The target was a flavodoxin-like domain-containing protein from Eubacteriales. Its site combined a largely nonpolar helical stretch with neighboring loops and several charged side chains, mostly basic.

Target sequence: MKDSFSRYFPGKGEKMIRNKDRKIAVVYFSLGGNTEYVIQRILETIGDGTAVDVIRLEPVRPYADAGPMKYIKGGAAASLGSRPQLKPYSFDPKKYDAVIVGSPIWAGTIAPPIRTFLLANRIRGKKIGVALCSSSGRADKCFSRIEKYLKKTEIISKLSLVDPAKKKSGGDLYEIRRFVREIMEARG

The starting design was a 68-residue helical minibinder: MSPERREELEEGLENIRDDIEFYRRMERYYKERADESPEKAEEYRRYRELLLANIIIYRIVLAELRAQ

Binder helix 2 lay along target Tyr71, Ile72, Gly75, Ala76 and Leu80, while helix 1 ran from target Leu80 past Arg145 and Lys141 to Ser136. All structures and binding outcomes here were computed rather than measured. Each mutant was made from, and compared with, the best design so far, called the baseline.

## Mutant 1: G12Q

G12Q, in helix 1, was predicted to boost binding. Binder Gly12 had made no lasting contact, whereas glutamine reached target Ser79 and Thr109 and hydrogen-bonded to Ser79 and the Ala107 backbone. It probably filled an empty space while satisfying the polar groups around it. This mutant became the baseline.

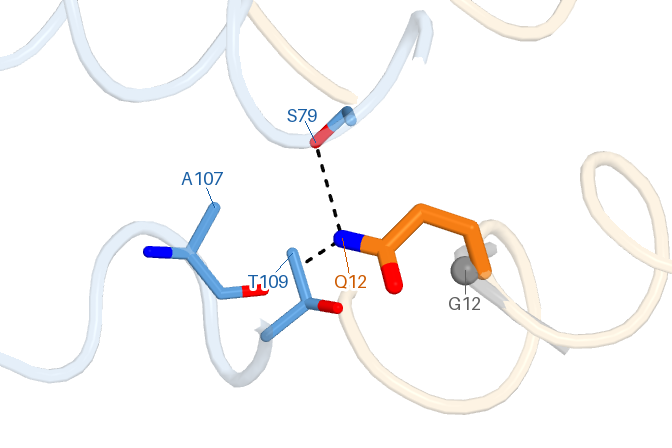
G12Q with the old residue in gray, the new side chain in orange, and target Ser79, Ala107 and Thr109 in blue. Each close-up shows one of several predicted models, with close polar atoms joined by dashes; the text follows the consensus of the predictions, so the two can differ.

## Mutant 2: E27V

With E27V, predicted binding was essentially unchanged. Neither glutamate nor valine engaged the target from this helix 1 position, which may explain the tolerance. A new contact between binder Ile57 and target Ala107 brought no evident benefit, and the baseline stayed.

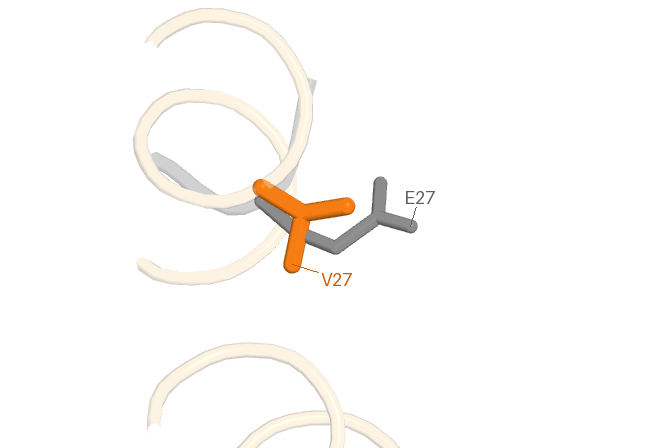
E27V, with no target residue near enough to draw.

## Mutant 3: E11Q+I16T

E11Q+I16T scored far below the baseline. Binder Glu11 exchanged its salt bridge to target Arg145 for a backbone hydrogen bond, and Thr16 lost the light touch isoleucine had made with target Ser79 and Ala107. Nearby, binder Gln12 lost contact with target Thr109, as did binder Asn15 with target Gly108. Either the missing charge or the smaller, more polar residue at 16 could have unsettled helix 1. Neither was kept.

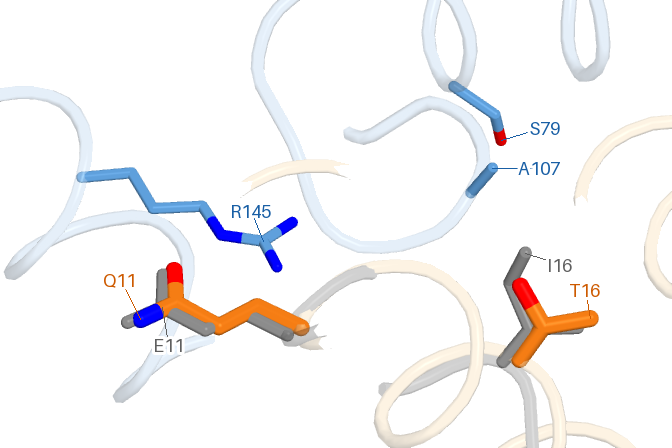
E11Q+I16T beside target Ser79, Ala107 and Arg145.

## Mutant 4: R5K+L50I

R5K+L50I performed about as well as the baseline in silico and was not adopted. Binder Lys5 preserved arginine's hydrogen bond to the target Leu80 backbone, and Ile50 rested against target Tyr71 as leucine had. These conservative substitutions apparently did the same jobs as the originals.

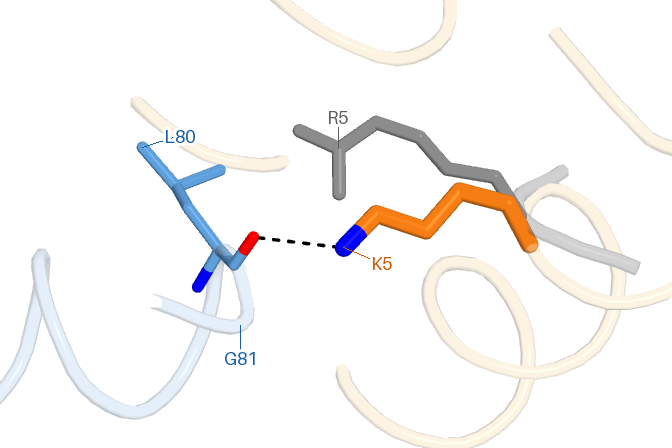
R5K near target Leu80 and Gly81.

## Mutant 5: E8F+D18K

The helix 1 pair E8F+D18K was predicted to stabilize the complex. Binder Glu8 had formed a salt bridge with target Arg145, while Phe8 spread its ring against Ser79, Leu80, Gly81 and Arg145. Binder Lys18 gave up aspartate's salt bridges to target Arg138 and Lys141, but still lay against Arg138 and made a backbone hydrogen bond with it. Binder Glu7 also gained a salt bridge to target Lys148.

Exposed salt bridges compete with water and can be worth little, which might explain why these were expendable. Neither substitution could be credited alone, and both joined G12Q in the baseline.

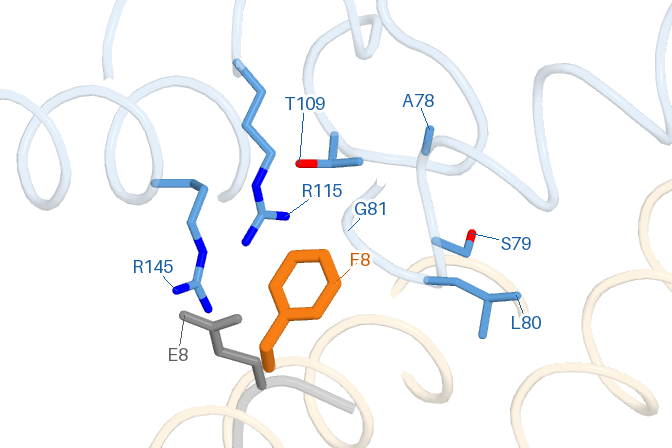
E8F among target residues including Ser79, Leu80, Gly81 and Arg145.

## Mutant 6: K18E+R46K

Predicted binding was sharply reduced by K18E+R46K. Binder Glu18 formed a salt bridge with target Lys141 in place of lysine's contacts with Arg138. On helix 2, Lys46 kept the salt bridge to target Asp163, but its hydrogen bond to Ser135 now went to the backbone. Binder Phe8 also lost contact with target Ser79 and Arg145.

An acid at 18 may have been unhelpful, or lysine may have imitated arginine's broad hydrogen-bonding group poorly. The pair was dropped.

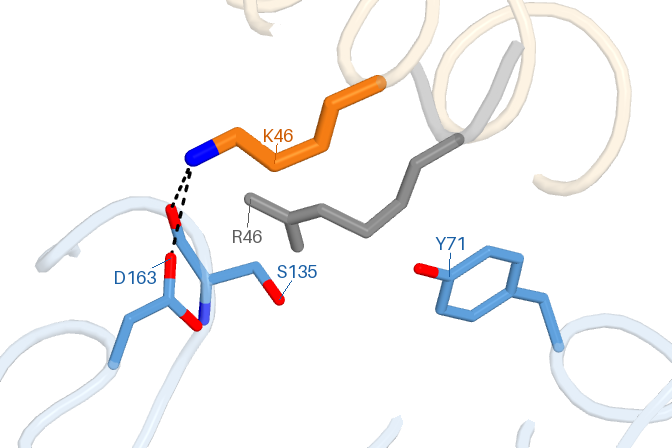
R46K with target Tyr71, Ser135 and Asp163.

## Mutant 7: F8A+I16V

F8A+I16V scored level with the baseline, which was retained. Binder Ala8 only grazed target Arg145, losing the ring's broad contact, while Val16 brushed target Ser79 and Ala107 much as isoleucine had. The aromatic ring therefore seemed dispensable, at least alongside Val16, however useful it had looked in the structure.

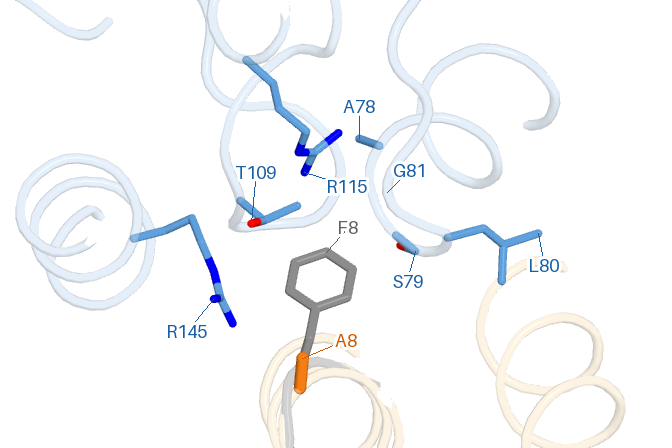
F8A and its target surroundings, including Ser79, Leu80, Gly81 and Arg145.

## Mutant 8: N15G+D19A

N15G+D19A was predicted to destabilize the complex severely and was discarded. Binder Asn15 had hydrogen-bonded to the target Gly108 backbone and touched Lys141, and binder Asp19 had formed a salt bridge with target Arg138. Neither replacement held a contact, and the binder adopted a different pose. These polar interactions plausibly positioned helix 1, although glycine could also have weakened the helix itself.

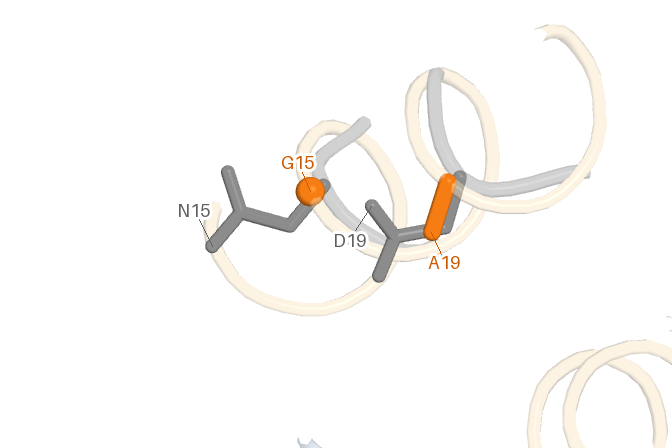
N15G+D19A with the old binder superimposed on the new pose and no target residue close enough to show.

## Mutant 9: Q12M

Q12M underperformed the baseline in silico. Methionine still fitted against target Ser79 and Thr109, but lacked glutamine's hydrogen bonds to Ser79 and the Ala107 backbone. Because the side chains are similar in size, this suggested that the amide mattered beyond simply filling space. Binder Gln12 stayed.

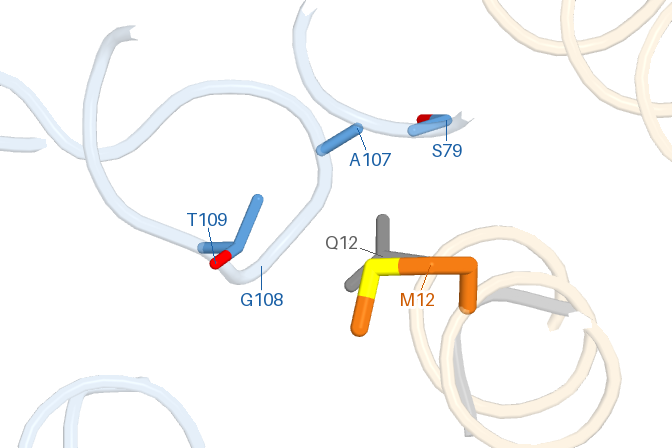
Q12M next to target Ser79, Ala107, Gly108 and Thr109.

## Mutant 10: E43D+V61L

Together, E43D+V61L were predicted to diminish binding and were not carried forward. On helix 2, Asp43 maintained the salt bridge to target Lys166, and Leu61 made fuller contact with target Ser79 and Leu80 than valine had. The contacts did not explain the decline.

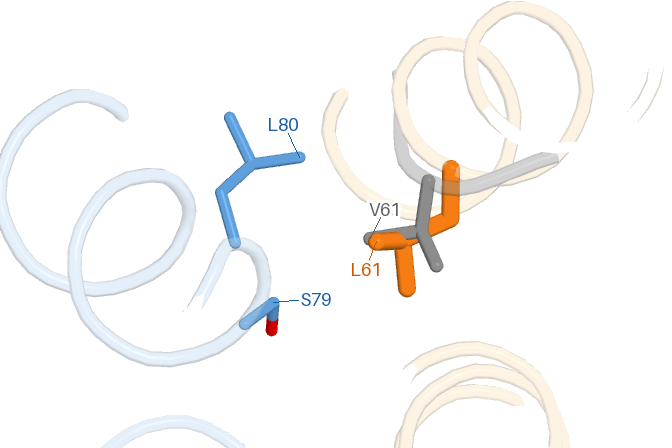
V61L alongside target Ser79 and Leu80.

## Mutant 11: L9I

L9I scored far below the baseline. Binder Leu9 had sat against target Leu80, but the mutant could not be placed reliably on the target, so its contacts were unknown. Isoleucine branches closer to the backbone and may have fitted this part of helix 1 poorly. Leucine was retained.

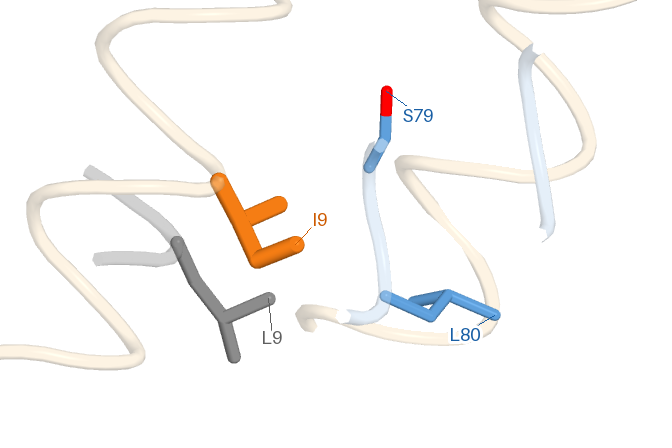
L9I overlaid on the earlier design's pose, with target Ser79 and Leu80.

## Mutant 12: L50R

L50R left predicted binding about the same and was not kept. Binder Arg50 preserved leucine's contact with target Tyr71 and added hydrogen bonds to Tyr71 and Ser135. Meanwhile, binder Arg46, a helical turn away, lost its links to target Ser135 and Asp163, so the gains and losses may have canceled.

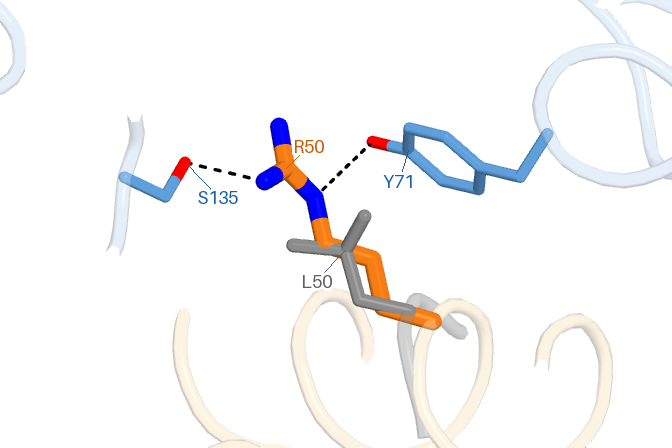
L50R with target Tyr71 and Ser135.

## Mutant 13: E43M+E49Q

In silico, E43M+E49Q underperformed by a wide margin. Binder Met43 lost the salt bridge to target Lys166 and found no other partner, whereas Gln49 stayed against target Tyr71 as glutamate had. Binder Arg46 also lost its hydrogen bond to target Ser135. The broken salt bridge was a plausible cause, but both substitutions removed a negative charge and neither was tested alone. The baseline stood.

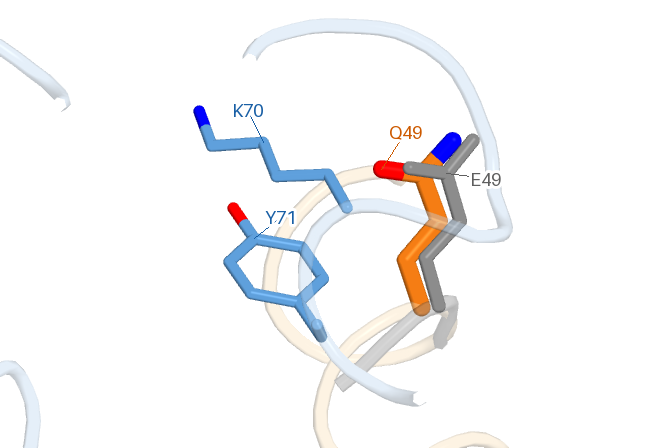
E49Q near target Lys70 and Tyr71.

## Mutant 14: E11A+F22W

A large drop in predicted binding followed E11A+F22W, and the pair was set aside. Binder Ala11 could not replace glutamate's salt bridge to target Arg145, while Trp22 touched target Ser136 as phenylalanine had. Binder Lys18 also ended up near the similarly charged target Lys141. The parallel with mutant 3 pointed toward Glu11, although tryptophan's bulk could have contributed.

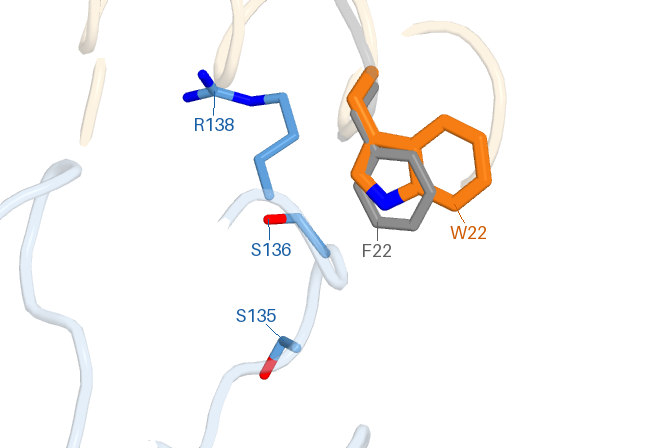
F22W beside target Ser135, Ser136 and Arg138.

## Mutant 15: E49D

E49D scored about even with the baseline and did not replace it. The shorter binder Asp49 still reached target Tyr71 and preserved the negative charge, suggesting that exact side-chain length mattered little here.

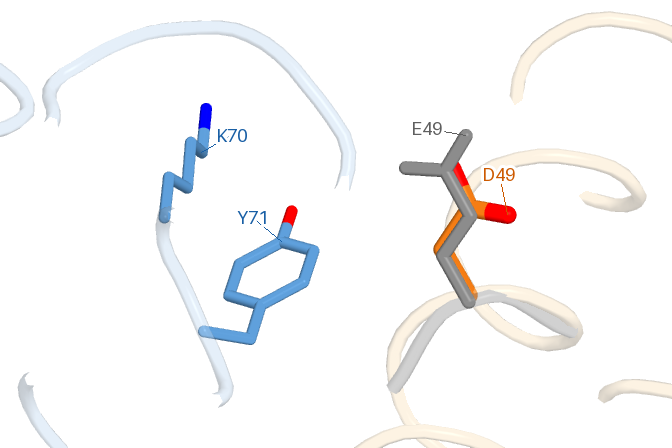
E49D with target Lys70 and Tyr71.

## The best design and what the target wants

The best design was mutant 5, carrying E8F+G12Q+D18K. It scored far above the starting design, and its interface was predicted with confidence.

Final sequence: MSPERREFLEEQLENIRKDIEFYRRMERYYKERADESPEKAEEYRRYRELLLANIIIYRIVLAELRAQ

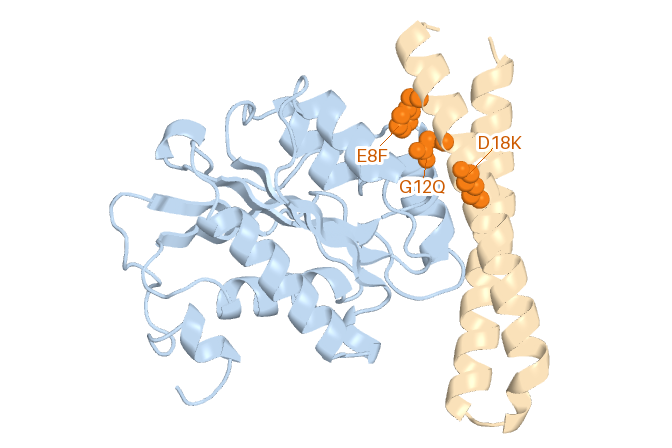
The final complex, with the target in pale blue, the binder in pale orange and the E8F+G12Q+D18K side chains as orange spheres.

On binder helix 1, the predictions most clearly favored leucine at 9 against target Leu80, and glutamine at 12 to hydrogen-bond with target Ser79 and Ala107. Less directly, paired substitutions supported an acid at 11 facing target Arg145, an amide at 15 beside Gly108 and an acid at 19 facing Arg138. Lysine at 18 accompanied the best results, while position 8 did not appear to need a ring.

On helix 2, the favored designs kept an acid at 43 for target Lys166 and arginine at 46 near Ser135 and Asp163. Binder Ala53, Ile56 and Ile57 covered the nonpolar patch around target Ile72, though they were never varied. Binder positions 5, 27 and 50 tolerated the substitutions tried, and 49 accepted either acid.

The predictions argued against isoleucine at 9, glycine or methionine at 12, the E43D+V61L pair, and stripping the polar side chains from 15 and 19 together. Overall, they favored a close fit and well-placed polar groups over simply adding contacts or salt bridges.